User: The target is an LLM class flavin-dependent oxidoreductase from Actinomycetes.

Target sequence: MRFGVNVPNFGPGTDPGVLRQWARTVEGLGFDLLMVSDHVAITPDVAEQYPAPFYEPFTTLSWLAGVTDRVRLGTTVLIVPYRHPLLVARMAADLDDLSGGRLVLGTGVGWAREEFAALGVPFGRRGALTDEYLQTIRTAWEHTADYRAGRIPSGSAGTATPRSAGPCAWATLGTRCASPSRGSRTPWSA

Starting minibinder: SDDDLVLLVTIYANRSVPEEEVEETTLKLLTAYFGQESLERGHIDYGGYKKLEVEIIRVPDEDEQ

Predicted complex (target, then binder):
């Protein structure tokens, strides 16, 4: 893997045509990975940096999987406490299968207090919830026939810890994002 | 100033990629997305975004052992 890029799935310049062109351009220029951001409720604190329209990451990546052939599709980062872990396990496995094994999940704990409140998720527990949910996701992938494809990502979800969370350089299932934002990376593994 | 909406594009490049290839690939991507005129001016007008920030992060090689 040589190049990755975050692709803005949000803001006034973004629409389905722009997203499709962006993904095809990224792929055509030889990028190996495109990654999108995660927010669910665009509360005032989120909107300051991530204004509407905002396209939800699993929905966006599932659609982009249908319009790209080779580029890996990922999150930088999925906010783990925002969704039920069994739902994440299902959506991630389905997206990986539908894309031909191209999913990369970068994970994080989240920062948006108002968004947590809107979702009914306790902000003070975000680190503990992340650890618990990643373990649940990993267990679901390792111990169930419900995930039939041999395309479930290698290294099934590892634990992303809040203290090491930050912009994930090359996020994969089973890898952590590392801080600080510009100088550190958490390596991924195949 | 602090009212300007800034679009951040982060390019991740493996440490083994030559610097000139990183720069060329980055420029090709930004040109395709924003147009050459906007890049030459250092100011975008893309929806509500007025400023573009580009971050390049070198990623260590993921070689085993």
């Amino acid at each position: 893997m040589r190049f990755g890029v975050n692709v803005p799935n949000f803001g006034p310049g973004t629409d389905p045509g722009v997203l499709r062109q962006w993904a095809r351009t990224v792929e055509g220029l030889g990028f190996d990975l495109l990654m999108v951001s995660d927010h669910v409720a665009i509360t005032p604190d989120v909107a300051e940096q991530y204004p509407a329209p905002f396209y939800e990451p699993f929905t966006t990546l599932s659609w982009l999987a249908g319009v790209t052939d080779r580029v890996r599709l990922g999150t930088t980062v999925l906010i783990v406490p925002y969704r039920h872990p069994l739902l994440v396990a299902r959506m991630a496995a389905d997206l990986d299968d539908l894309s031909g094994g191209r999913l990369v999940l970068g994970t994080g704990v989240g920062w948006a207090r108002e968004e947590f409140a809107a979702l009914g998720v306790p902000f003070g527990r975000r680190g503990a919830l992340t650890d618990e949910y990643l373990q649940t996701i990993r267990t679901a992938w390792e111990h169930t026939a419900d995930y039939r494809a041999g395309r479930i990502p290698s290294g099934s979800a590892g634990t992303a810890t809040p203290r090491s969370a930050g912009p994930c350089a090359w996020a994969t299932l089973g890898t952590r994002c590392a801080s600080p934002s510009r100088g550190s990376r958490t390596p991924w593994s195949a | 100033s602090d009212d300007d909406l800034v679009l951040l594009v982060t390019i991740y490049a493996n440490r083994s990629v030559p610097e000139e290839e990183v720069e060329e690939t980055t420029l090709k991507l930004l040109t395709a997305y924003f147009g050459q005129e906007s890049l030459e001016r250092g100011h975008i007008d893309y929806g509500g975004y007025k400023k573009l920030e580009v971050e390049i992060i070198r990623v260590p090689d993921e070689d085993e052992q």

All structures here are predicted, and effects on binding come from scoring their interfaces, not from measurement.

The first trial is L29A. What happens?

Expert: Leu29, in the binder's first helix, rests against target Trp22, Val26, Leu29 and Phe31. With alanine, the design is a poorer predicted binder. Ala29 reaches only Phe31 and the binder shifts, probably because a methyl group cannot fill this hydrophobic patch. The starting design remains the baseline.

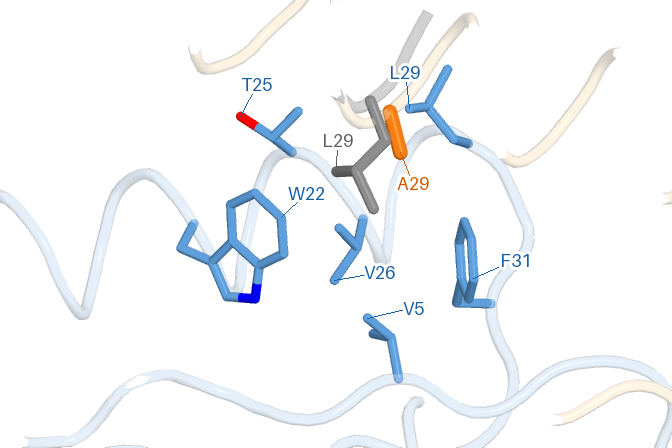
L29A near target Trp22, Val26, Leu29 and Phe31, with the old side chain gray, the new one orange and target residues blue. Here and below, any dashes link polar atoms that lie close in one sampled model; the text goes by what most predictions agree on, which may be fewer bonds.

User: What about L7F+A13N?

Expert: Both sit in the binder's first strand, Leu7 against target Pro8 and Ala13 against target Phe3. The pair scores about level with the baseline and is not kept. Phe7 adds target Trp22 to its contacts and Asn13 stays on Phe3. Either both changes matter little or their effects cancel.

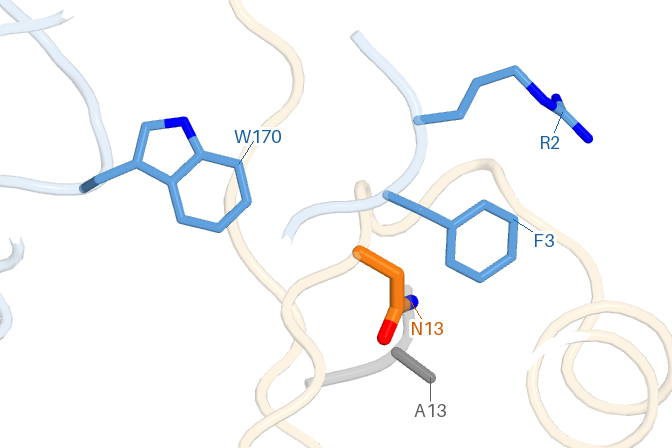
A13N beside target Arg2, Phe3 and Trp170.

User: And N14E+K28R?

Expert: Asn14, in the first strand, hydrogen-bonds to the backbone of target Met1 and Arg2, while Lys28 in the first helix grazes target Leu29. This design is a better predicted binder and becomes the baseline. Glu14 keeps those bonds and adds packing against Met1, whereas Arg28 remains marginal. Binder Tyr12 and Glu62 gain hydrogen bonds to target Thr76 and Met1, respectively. A negative charge may suit the area around Arg2, but Glu14 shows no salt bridge, and neither change is tested alone.

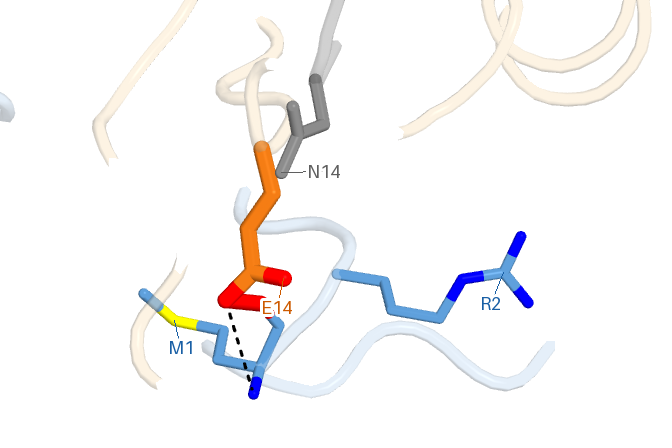
N14E beside target Met1 and Arg2.

User: How does A32P do?

Expert: Ala32, in the first helix, lies just within reach of target Thr25 and Leu29. The variant is inferior by the score and is dropped. Pro32 has no lasting target contact, and neighboring binder Tyr33 switches hydrogen-bond partners. Proline lacks the backbone NH that a helix uses, so it plausibly distorts this segment.

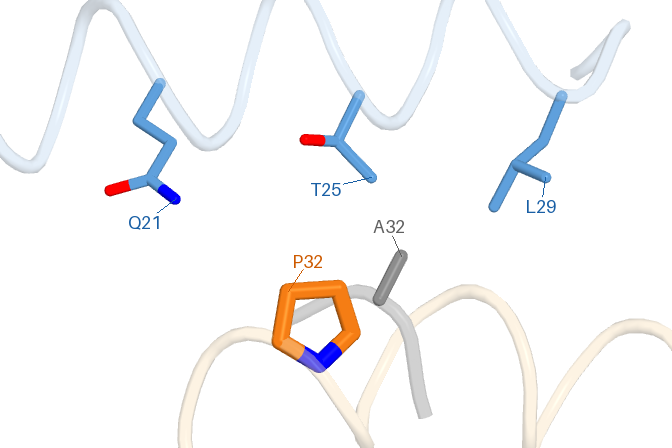
A32P near target Gln21, Thr25 and Leu29.

User: What does A13L+E53I do?

Expert: Binder Ala13 touches target Phe3, and Glu53 in the second strand skims target Arg185 through Trp188. The result is expected to be a much weaker binder, so the baseline stands. Leu13 still meets Phe3 and Ile53 stays peripheral, but binder Ile11 loses target Phe31 and binder Val22 loses Phe3. Leucine may crowd that hydrophobic cluster, though E53I could share the blame.

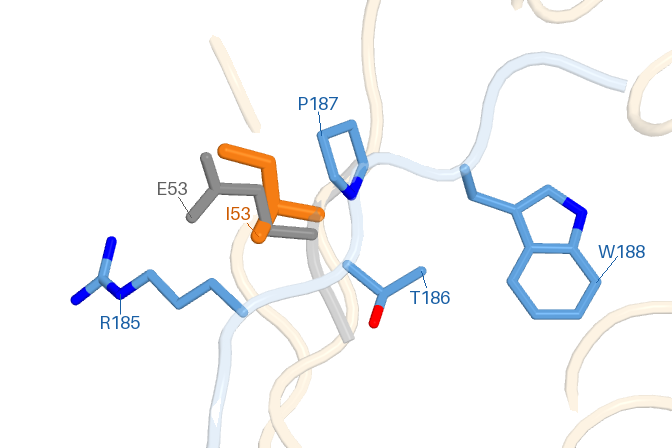
E53I alongside target Arg185, Thr186, Pro187 and Trp188.

User: What about L29A+L52H?

Expert: Binder Leu29 fills the patch around target Trp22 and Phe31. Leu52, in the second strand, lies against target Trp188 and pairs with its backbone. Together the changes give a far poorer predicted binder and are discarded. Ala29 retains only Phe31, His52 has no stable contact, and the binder moves. The drop exceeds that of L29A in the starting design, suggesting that polar histidine is a poor substitute beside Trp188.

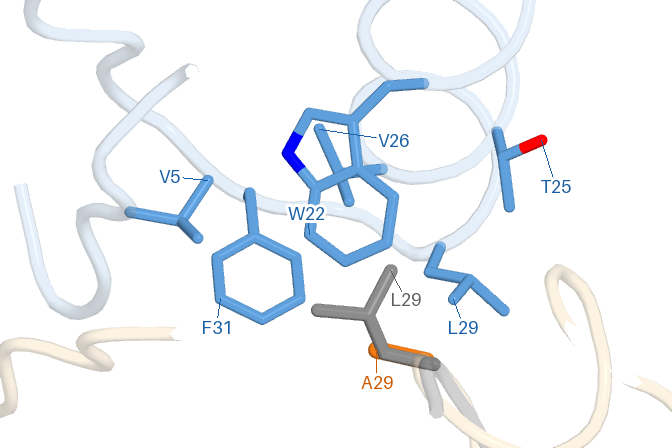
L29A among target Trp22, Val26, Leu29 and Phe31.

User: How does Y12M fare?

Expert: Tyr12, in the first strand, pairs with the backbone of target Gly4, touches target Met35 and Leu173, and hydrogen-bonds to Thr76. Predicted binding is essentially unchanged, and tyrosine stays. Met12 preserves the Gly4 and Met35 contacts and reaches target Trp170, so the Thr76 bond appears dispensable.

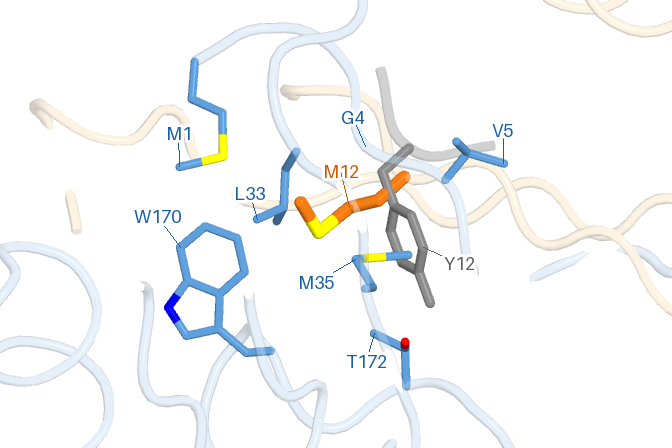
Y12M near target Gly4, Met35 and Trp170.

User: And Y12W, replacing the same tyrosine on target Gly4 and Met35?

Expert: By the score it is comparable to the baseline, which is retained. Trp12 keeps the backbone pairing and spreads onto target Val5, Asn6 and Trp170 without benefit. All three residues share the bond to Gly4, which may matter more than the choice of large side chain.

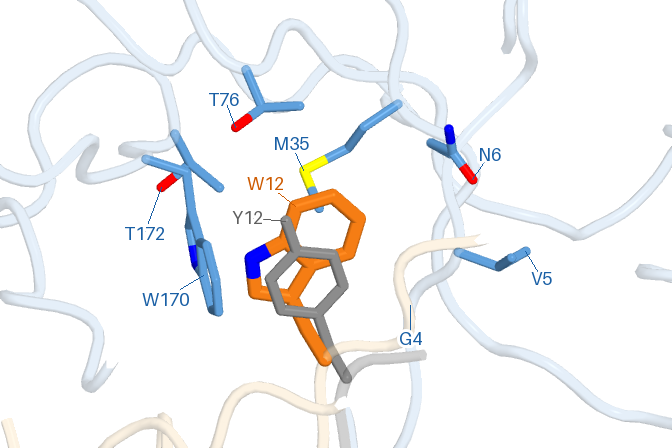
Y12W amid target Gly4, Asn6, Met35, Thr76 and Trp170.

User: What comes of E40N?

Expert: Glu40, in the second helix, touches target Ala190. The variant is expected to bind about as well and is not adopted. Asn40 makes the same contact, so the charge seems unimportant here.

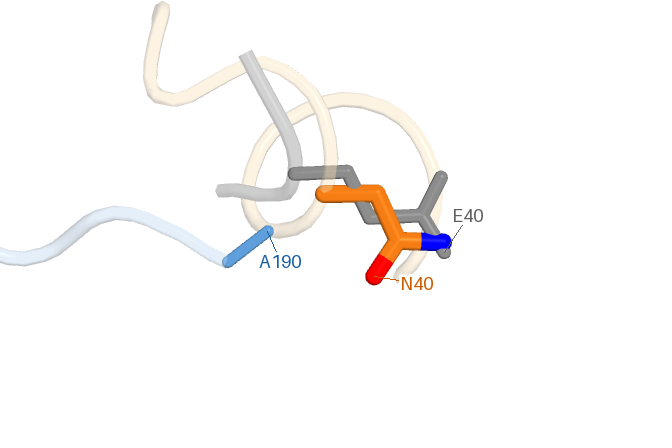
E40N next to target Ala190.

User: What about Y46R+E55R?

Expert: Tyr46, in a binder loop, contacts target Val18 and hydrogen-bonds to Trp22. Glu55, in the second strand, forms a salt bridge with target Arg176 and touches Arg185. The score hardly moves, and the baseline stays. The binder repositions, with Arg46 hydrogen-bonding to target Thr14 and the Pro8 backbone, while Arg55 finds no steady partner. The new bonds may offset the lost salt bridge.

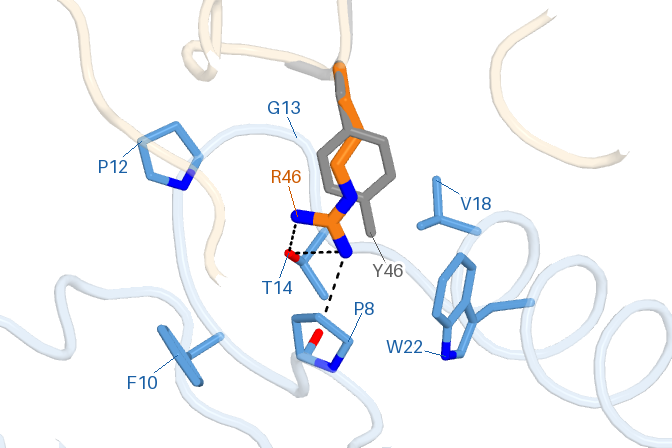
Y46R near target Pro8, Thr14, Val18 and Trp22.

User: How does I11T+A13R turn out?

Expert: In the first strand, Ile11 nestles against target Val5 and Phe31, and Ala13 against target Phe3. The pair is far inferior by the score and is set aside. The binder cannot be placed reliably, so its contacts are unknown. A more polar residue and a bulky charged one probably suit this hydrophobic surface badly, but their effects cannot be separated.

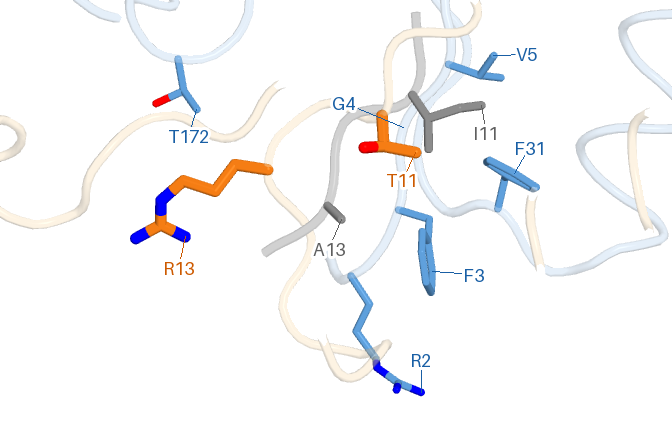
I11T+A13R laid onto the baseline's pose, near target Phe3, Val5 and Phe31.

User: What happens with Y33M?

Expert: Tyr33, in the first helix, lies against target Gln21 and Trp22 and hydrogen-bonds to the latter. The methionine version is expected to be a stronger binder and becomes the baseline. Met33 touches both residues plus target Thr25, while binder Arg28 settles onto target Leu29 and binder Tyr46 onto target Pro8. A flexible nonpolar chain may fit this target helix better than a rigid ring. The Thr25 contact alone is an unlikely explanation, since Tyr33 also makes it in several neutral trials.

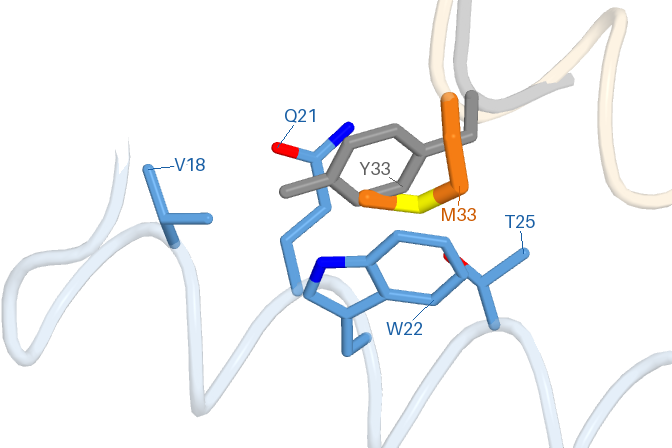
Y33M facing target Gln21, Trp22 and Thr25.

User: And G47T?

Expert: Gly47, in a binder loop, only brushes target Pro12 and Gly13. Threonine makes a poorer predicted binder, so glycine stays. Thr47 hydrogen-bonds to the Pro12 backbone and touches Gly13, but binder Tyr46 loses target Pro8, Gly13 and Thr14. Glycine's small size or flexibility may let its neighbor sit properly.

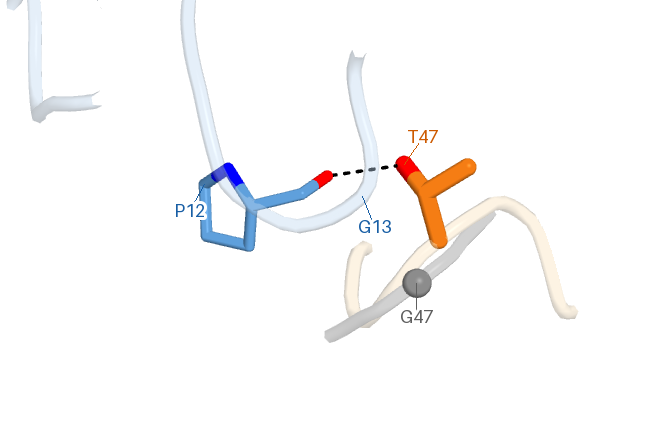
G47T beside target Pro12 and Gly13.

User: What does Y46M do?

Expert: Binder Tyr46 now contacts target Pro8, Gly13 and Val18 and hydrogen-bonds to Thr14 and Trp22. By the score, the variant is inferior, and it is not kept. Met46 makes only a glancing contact with Gly13. Tyrosine and the earlier arginine both hydrogen-bond to this target loop, so that ability may be what methionine is missing.

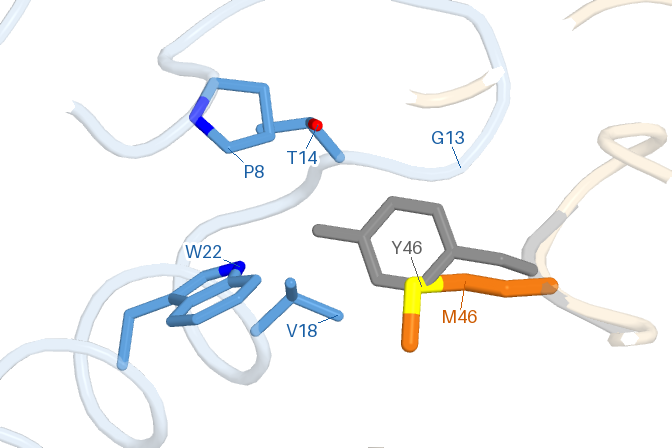
Y46M near target Pro8, Gly13, Thr14, Val18 and Trp22.

User: How about T26Y+V54E?

Expert: Thr26, in the first helix, has no consistent target contact in this baseline. Val54, in the second strand, pairs with the backbone of target Thr186 and leans on Trp188. The design is expected to be a weaker binder and is dropped. Neither new residue engages the target steadily. Glutamate favors strands less than valine does and puts charge beside an aromatic ring, a likely cause, although Tyr26 may contribute.

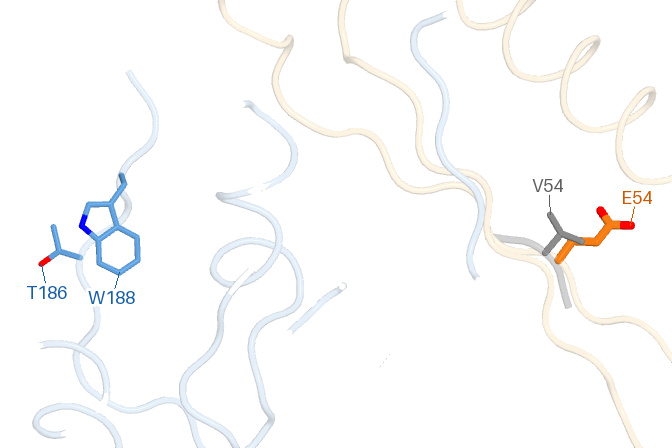
V54E beside target Thr186 and Trp188.

User: Which design is best overall, and what does this target want?

Expert: The best carries N14E+K28R+Y33M. It is a far better predicted binder than the start, with a confidently modelled interface.

Final sequence: SDDDLVLLVTIYAERSVPEEEVEETTLRLLTAMFGQESLERGHIDYGGYKKLEVEIIRVPDEDEQ

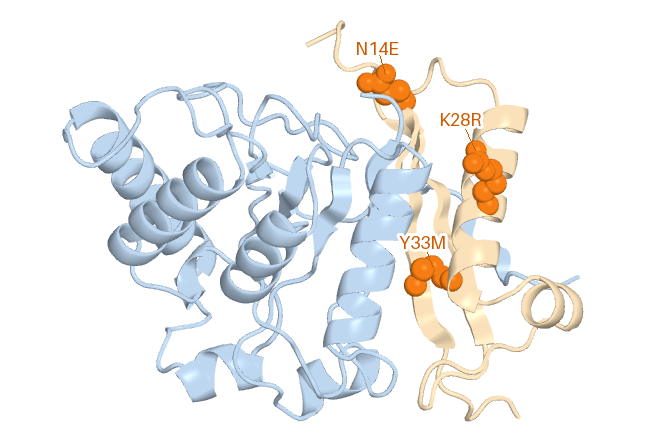
The final complex, with the target pale blue, the binder pale orange and the side chains of N14E+K28R+Y33M as orange spheres.

The predictions favor two binder strands that pair with the target's backbone: Thr10, Tyr12 and Glu14 with target Asn6, Gly4 and Arg2, and Leu52, Val54 and Ile56 with target Trp188, Thr186 and Ser184.

Around these they favor well-fitted nonpolar side chains. Binder Ile11 and the small Ala13 cover target Phe3, Val5 and Phe31. Binder Leu29 and flexible Met33 meet the target helix bearing Trp22, and binder Leu52 and Val54 cover target Trp188. The binder loop appears to need a long hydrogen-bonding residue at 46 with glycine at 47. Binder Glu14 and Arg28 are favored as a pair, while position 12 tolerates methionine or tryptophan and position 40 asparagine.

In the binder, the predictions argue against alanine at 29, proline at 32, methionine at 46 and threonine at 47. Less certainly, because the changes come in pairs, they disfavor bulky residues at 13 and polar ones at 11, 52 and 54.